Researcher: The target is a probable glycine cleavage system H protein from a Candidatus Bathyarchaeota archaeon, possibly just one domain of it. The starting design is a 73-residue minibinder.

Target sequence: MKYKEYDFPDDLYYTDRHLWVKKESDGTITIGFNDLAQKLIGKVMFVRLPKKGAVLEAGKEFGTVESVKWVERLKAPVSGVVKDVNASLRTNPKLVNQEPYNAWFIKVEPTEKLEEELSKLIHGEKLVEWIKKEVEEKTKGK

Starting binder sequence: SLERATKDDFEEVRDQFQVVLDNFKELIDRVKKGSGMTPEEVLKEFEDLVIVFELVLRDFEDLVERYIYFNLQ

Predicted starting complex, target first:
């Protein structure tokens, strides 16, 4: 769905720091940076990500997105093992700005805690109200 | 923090330098194409890129120090 100029696909989970989270049909988890976050941070210069095989713990920092004005520390939305890393973002970080929902960061093989961890994220019927509140709060005074 | 520097670590820093270089080239191209930027706006963007360049240079220096530490033991 869209609210003002910001796009929030309604089939995704979101964190309060504006990562999107997709549950893939094979049971893996794909994670990226949403449209609001990429618009707020500005032109992305670097995306620093863990290596394949790294162990993630929900709530712990796993990487950064960097612009000339801000460094966003990325906290893992779910626990698991990094299955894949989007190598194109090392040389073409502007894809985060251009195609935030195609410029995925990592793919994760989750743990048995997946459903519990996803239940803490924003999705489904709560998404519309959360979007309105977040957009108004994060763009206030801009 | 004291981990052995790898080839991939050096490649990552090389790629970061390349991103910065590409951004300088894009700024030059925008100025050449008559972007409507004032000299002050051009200077501001240039200075921002210099700051980013300095950060990448610092990362390379740290990487070199790790390389020296583990190869001199």
């Amino acid at each position: 769905m869209k609210y003002k100029e910001y796009d929030f696909p309604d089939d995704l989970y979101y964190t309060d720091r504006h990562l999107w989270v997709k549950k893939e049909s094979d049971g893996t988890i794909t994670i990226g940076f949403n449209d609001l976050a990429q618009k707020l941070i500005g032109k992305v210069m670097f995306v620093r990500l863990p290596k394949k095989g790294a162990v993630l713990e929900a709530g712990k920092e796993f990487g950064t997105v960097e612009s000339v004005k801000w460094v966003e520390r990325l906290k893992a939305p779910v626990s698991g093992v990094v299955k894949d890393v989007n190598a194109s973002l090392r040389t073409n970080p502007k894809l985060v700005n251009q195609e935030p929902y195609n410029a995925w960061f990592i793919k994760v093989e989750p743990t048995e805690k997946l459903e519990e961890e996803l239940s803490k994220l924003i999705h489904g019927e709560k998404l519309v109200e959360w979007i309105k509140k977040e957009v108004e709060e994060k763009t206030k005074g801009k | 923090s004291l981990e052995r520097a790898t080839k991939d670590d050096f490649e990552e820093v090389r790629d970061q330098f390349q991103v910065v270089l590409d951004n300088f080239k894009e700024l030059i191209d925008r100025v050449k194409k008559g972007s409507g930027m004032t000299p002050e706006e051009v200077l501001k963007e240039f200075e921002d890129l210099v700051i980013v360049f300095e950060l990448v240079l610092r990362d390379f220096e740290d990487l070199v120090e790790r390389y020296i530490y583990f190869n001199l033991q």

Where does the binder sit?

Modeller: Its first two helices lie against target strand residues including M45, F46 and R48, loop residues K43, K51 and V68, and helical residues R90, T91 and P93. Every structure and outcome here comes from computation, with no affinity measured.

Researcher: Would the mutant with D to F at binder position 9 hold the target more tightly or more weakly than the starting design?

Modeller: More weakly, according to the prediction. D9, on helix 1, forms a salt bridge with target K51, and with phenylalanine there the binder has no reliable pose. Losing the charge pair or exposing a greasy ring could be responsible, but the new contacts are unknown. The starting design remains the running best.

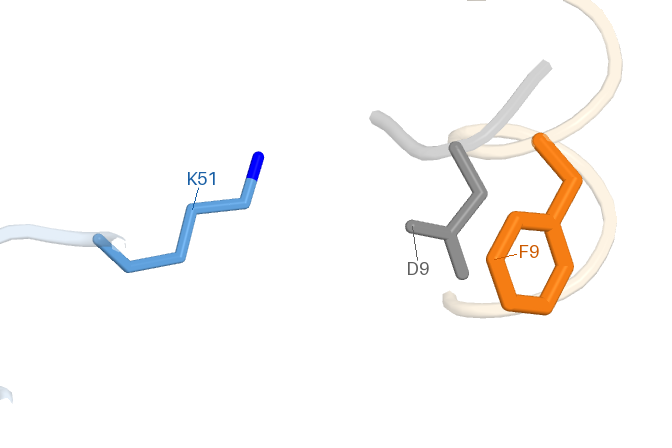
The D to F mutation at position 9 is shown near target K51, with the old side chain gray, the new one orange and target residues blue. The close-ups each come from a single predicted structure, whose polar contacts are dashed; the text follows the consensus of the predictions, so the two can differ.

Researcher: My colleague thinks E to D at position 11 binds more poorly than the running best. Is that true?

Modeller: No, predicted binding is comparable. This helix 1 residue only grazes target R90, whether it is glutamate or aspartate. Shortening a marginal side chain while keeping its charge seems to matter little, and E11 stays.

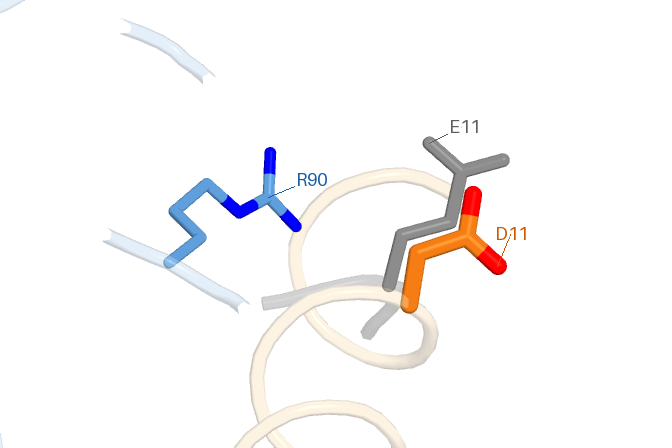
The E to D mutation at position 11 is shown with target R90.

Researcher: Does L to M at position 49 make the association less stable?

Modeller: No, modelled stability is about the same. L49, on helix 2, hardly reaches target M45, whereas the longer, flexible methionine rests against it. Elsewhere, binder E26 loses its salt bridge with target K43. The extra packing brings no net benefit, and the mutation is not kept.

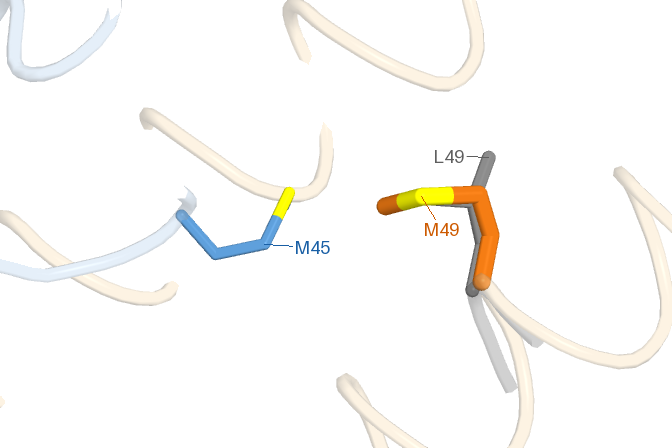
The L to M mutation at position 49 is shown with target M45.

Researcher: How does binding shift, if at all, with V to H at position 19?

Modeller: It shifts sharply downward in the prediction. V19, on helix 1, nestles against target F46, T91 and P93, and the histidine mutant cannot be placed with confidence. A larger, polar ring probably fits poorly in this mostly nonpolar spot. Valine stays.

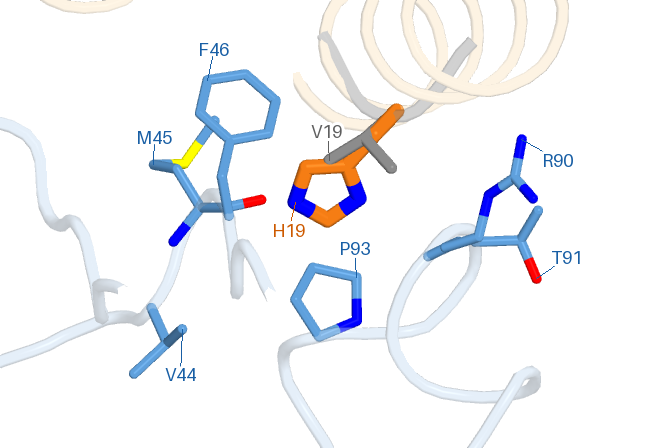
The V to H mutation at position 19 is laid onto the earlier design's pose, with target M45, F46, R90, T91 and P93.

Researcher: Does V to M at position 52 improve or worsen binding?

Modeller: It improves predicted binding. From helix 2, valine contacts target F46 and V68. Methionine keeps both and extends to M45 and E66, while binder V20 also settles against F46. The long, bendable side chain likely fills space that valine leaves open. This mutant becomes the running best.

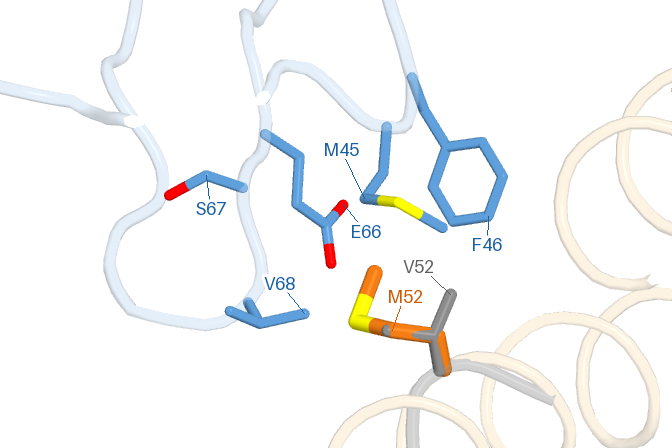
The V to M mutation at position 52 is shown with target M45, F46, E66, S67 and V68.

Researcher: Tell me whether N to D at position 23 affects binding.

Modeller: It seems to: computed binding weakens greatly. N23, on helix 1, hydrogen-bonds to target K43 and lies against M45. Aspartate makes a salt bridge with K43 but gives up M45, as does binder V19. Binder E26 loses its bridge to K43, though binder R30 also ends its unfavorable approach to that lysine. Perhaps a carboxylate is costly to strip of water beside the nonpolar patch, even with a charge partner. The mutation is dropped.

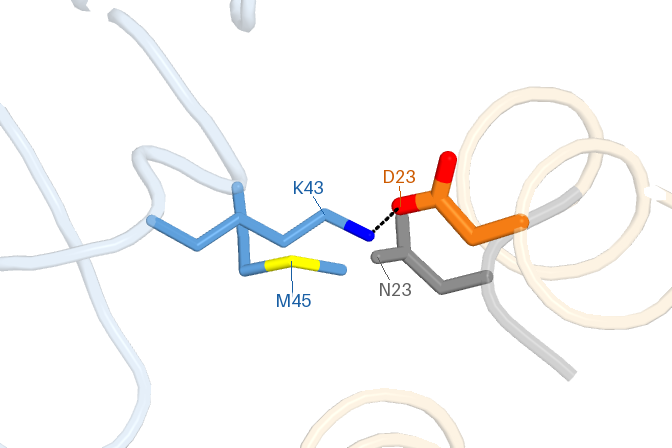
The N to D mutation at position 23 is shown with target K43 and M45.

Researcher: Would the mutant with D to H at position 59 bind better or worse than the running best?

Modeller: Neither; the prediction is about the same. D59, on helix 2, pairs with target R48, which histidine merely brushes. The bridge from binder E26 to target K43 also disappears. Neither pair looks essential, perhaps because water competes well for exposed charges. D59 is retained.

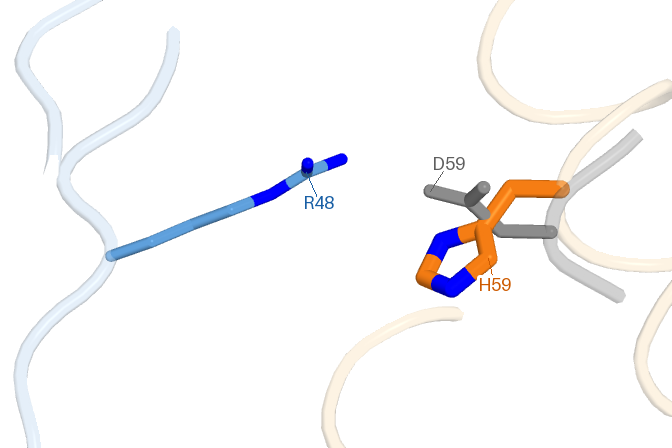
The D to H mutation at position 59 is shown with target R48.

Researcher: Take E to R at position 26, M to L at position 52 and V to Y at position 56 together. Is my colleague correct to expect poorer binding?

Modeller: Yes, predicted binding is far poorer. In the running best, E26 on helix 1 pairs with target K43 and K94. On helix 2, M52 covers target M45, F46, E66 and V68, and V56 contacts F46. The mutant has no dependable pose. Arginine could repel the lysines, leucine could lose methionine's reach, and tyrosine could crowd F46, but these effects cannot be separated. None of the mutations is kept.

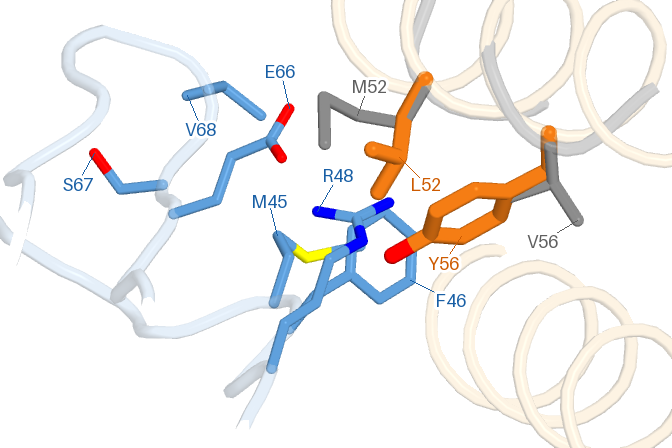
The M to L mutation at position 52 and V to Y at position 56 are laid onto the earlier design's pose, with target M45, F46, R48, E66, S67 and V68.

Researcher: Does E to Y at position 12 destabilize the complex?

Modeller: No, its predicted stability is much the same. E12, on helix 1, lies along target R90, and tyrosine contacts both R90 and R48. Aromatic rings often sit well against arginine, but here the added contact yields no clear gain. E12 stays.

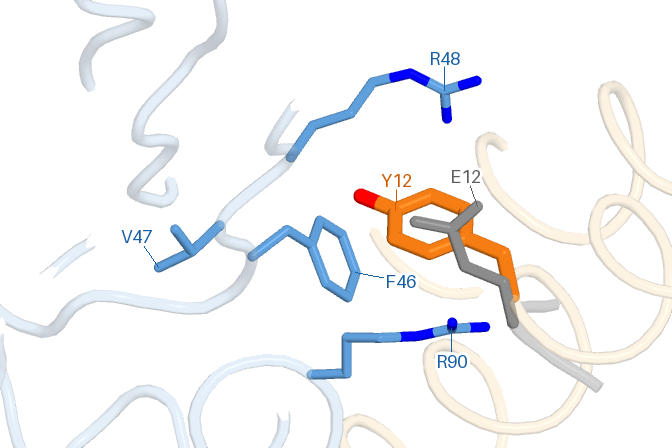
The E to Y mutation at position 12 is shown with target F46, V47, R48 and R90.

Researcher: How does binding shift with V to I at position 20, L to V at position 49 and M to L at position 52 combined?

Modeller: It shifts far downward in the model. Beforehand, V20 on helix 1 contacts target F46, L49 skims M45, and M52 spans M45, F46, E66 and V68. Afterward, no pose is trustworthy. All three swaps stay hydrophobic, which suggests that shape matters here. Leucine at 52 appears in both this combination and the earlier one, making it a suspect, but neither isolates it. The running best is unchanged.

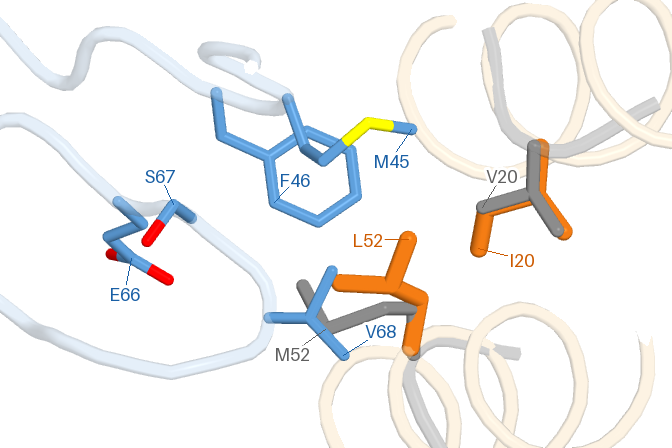
The M to L mutation at position 52 and V to I at position 20 are shown with target M45, F46, E66, S67 and V68.

Researcher: Does V to A at position 19 improve or worsen binding?

Modeller: It worsens predicted binding by a wide margin. In the running best, V19 sits among target M45, F46, T91 and P93, and with alanine the binder's placement is uncertain. A lone methyl group probably leaves this space underfilled. Taken with histidine, that points to a need for medium-sized nonpolar bulk, and valine remains.

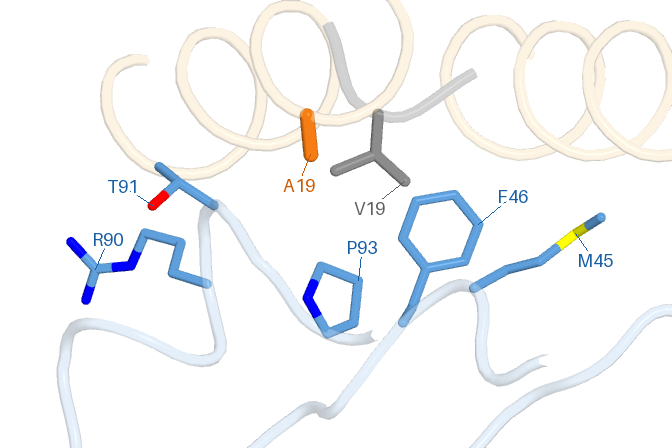
The V to A mutation at position 19 is shown with target M45, F46, R90, T91 and P93.

Researcher: Tell me whether E to D at position 12 has any effect.

Modeller: It appears to: modelled binding weakens. Glutamate rests against target R90, while aspartate forms salt bridges with K51 and R90, and binder Q16 gains a hydrogen bond to target R48. Those gains do not explain the decline. Glutamate and tyrosine are both longer and better suited to a helix, which may matter more than charge pairing. The mutation is set aside.

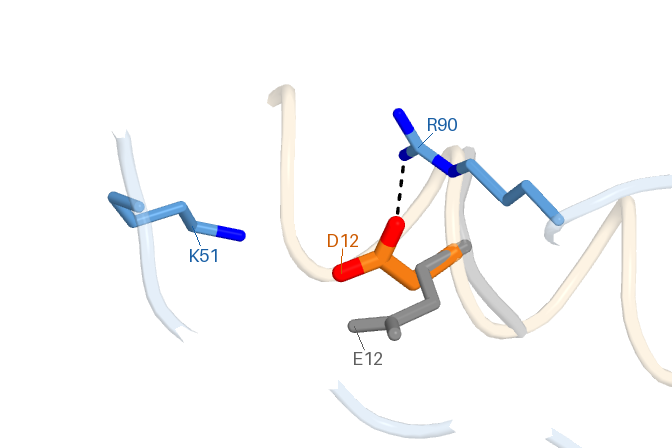
The E to D mutation at position 12 is shown with target K51 and R90.

Researcher: Would the mutant with L to Y at position 49 bind better or worse than the running best?

Modeller: Better, by the prediction. Where leucine scarcely meets target M45, tyrosine lays its ring against it and hydrogen-bonds to K43. Methionine also reached M45 without benefit, in an earlier design, so the polar tip or the rigid ring may make the difference. Y49 joins M52 in the running best.

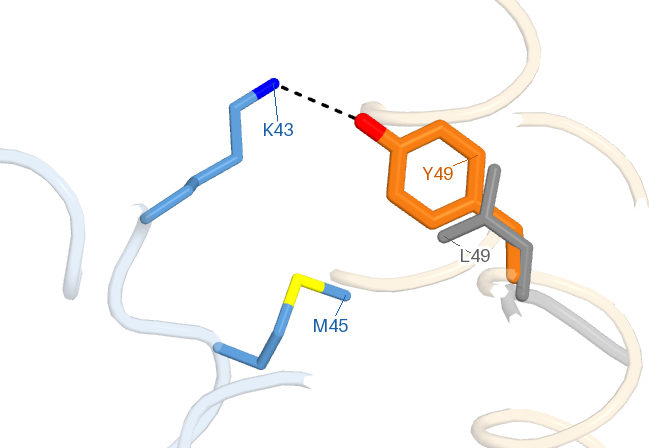
The L to Y mutation at position 49 is shown with target K43 and M45.

Researcher: Consider Q to F at position 16, N to S at position 23 and L to R at position 55 together. My colleague expects poorer binding. Is that so?

Modeller: No, this mutant is predicted to bind more strongly. On helix 1, Q16 contacts target F46, whereas phenylalanine also lies against R48 and R90. S23 preserves the hydrogen bond to target K43 without adding charge, though it loses M45.

On helix 2, L55 only just reaches target E66. Arginine forms a salt bridge with it, hydrogen-bonds to the backbone of S67 and V68, and rests on V68. Elsewhere, binder M52 gains contact with S67, binder V19 loses F46, and binder R30 no longer sits close to the like-charged K43. The aromatic packing and the arginine network are both plausible contributors, but no single mutation can be credited. All three enter the running best.

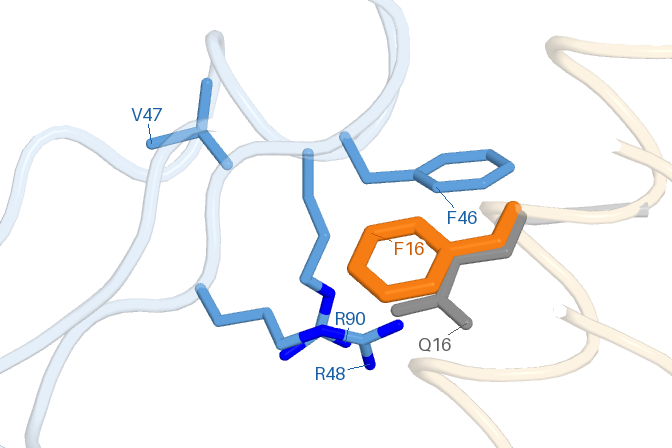
The Q to F mutation at position 16 is shown with target F46, V47, R48 and R90.

Researcher: Does V to S at position 19 make the association less stable?

Modeller: Yes, it becomes much less stable in the prediction. Serine trades valine's packing against target M45, T91 and P93 for a hydrogen bond to the M45 backbone. Binder F16 loses target R48 and R90, and binder D15 loses T91. Binder E12 picks up F46 and a bridge to R48, and binder S23 meets M45, evidently without compensating. As with alanine and histidine, the likely problem is losing a well-fitted nonpolar group. V19 is retained.

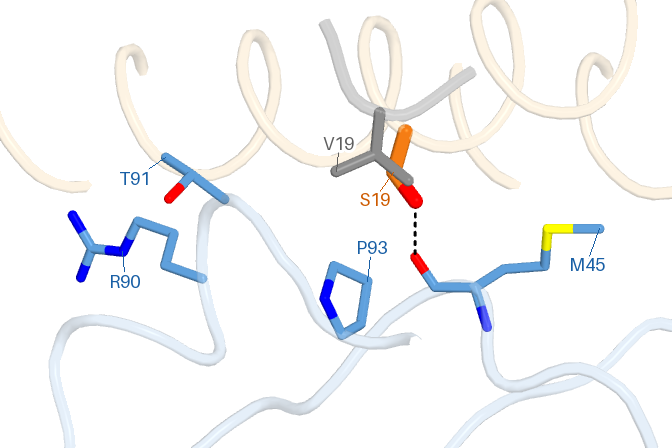
The V to S mutation at position 19 is shown with target M45, R90, T91 and P93.

Researcher: How does binding shift, if at all, with D to E at position 9?

Modeller: Predicted binding doesn't shift appreciably. In the running best, D9 no longer holds a steady target contact, and glutamate finds none either. Binder E26 gains a salt bridge with target K94, to no evident benefit. Either acid seems acceptable at this edge, and D9 stays.

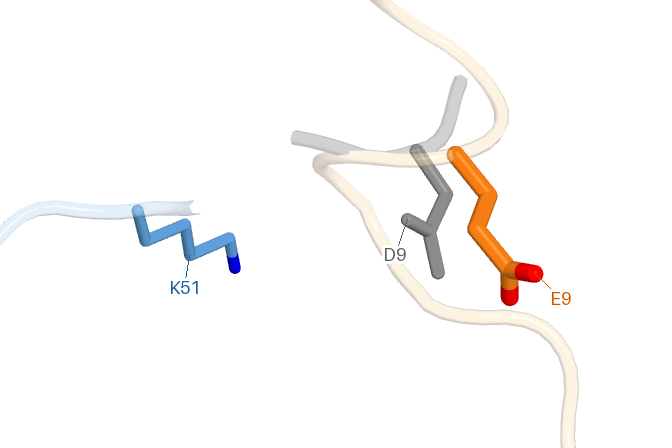
The D to E mutation at position 9 is shown with target K51.

Researcher: Which design is best overall?

Modeller: The one carrying F16, S23, Y49, M52 and R55. It is predicted to bind far better than the start, with a confidently modelled interface.

Final binder sequence: SLERATKDDFEEVRDFFQVVLDSFKELIDRVKKGSGMTPEEVLKEFEDYVIMFERVLRDFEDLVERYIYFNLQ

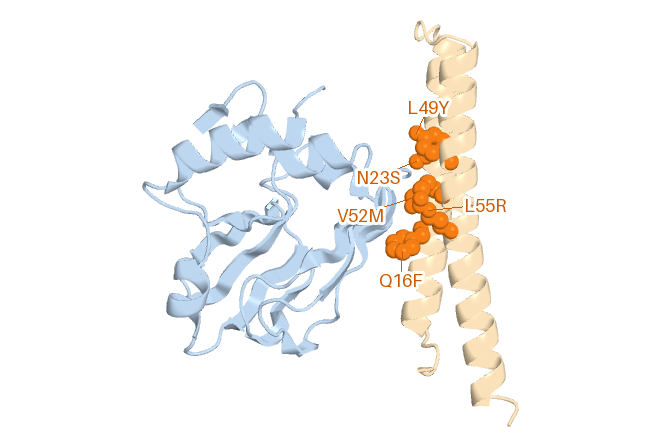
The whole final complex is shown with the target pale blue, the binder pale orange and the side chains that differ from the start as orange spheres.

Researcher: What does this target want from a binder?

Modeller: The predictions favor close nonpolar packing over target M45, F46 and V68. On the binder, that means valine at 19 against M45, T91 and P93, and a long, flexible methionine at 52, with V20 and V56 also covering F46. They favor tyrosine at 49, which both packs on M45 and bonds to K43. As a set, they also favor an aromatic ring at 16 against F46, R48 and R90, a neutral hydrogen-bonding residue at 23, and arginine at 55 facing E66 and the nearby backbone.

Binder D8, D15 and D59 pair with the target's arginines, but a new salt bridge does not guarantee better predicted binding. The predictions argue against histidine, alanine or serine at 19, aspartate at 12 or 23, and phenylalanine at 9, and they suggest caution with leucine at 52.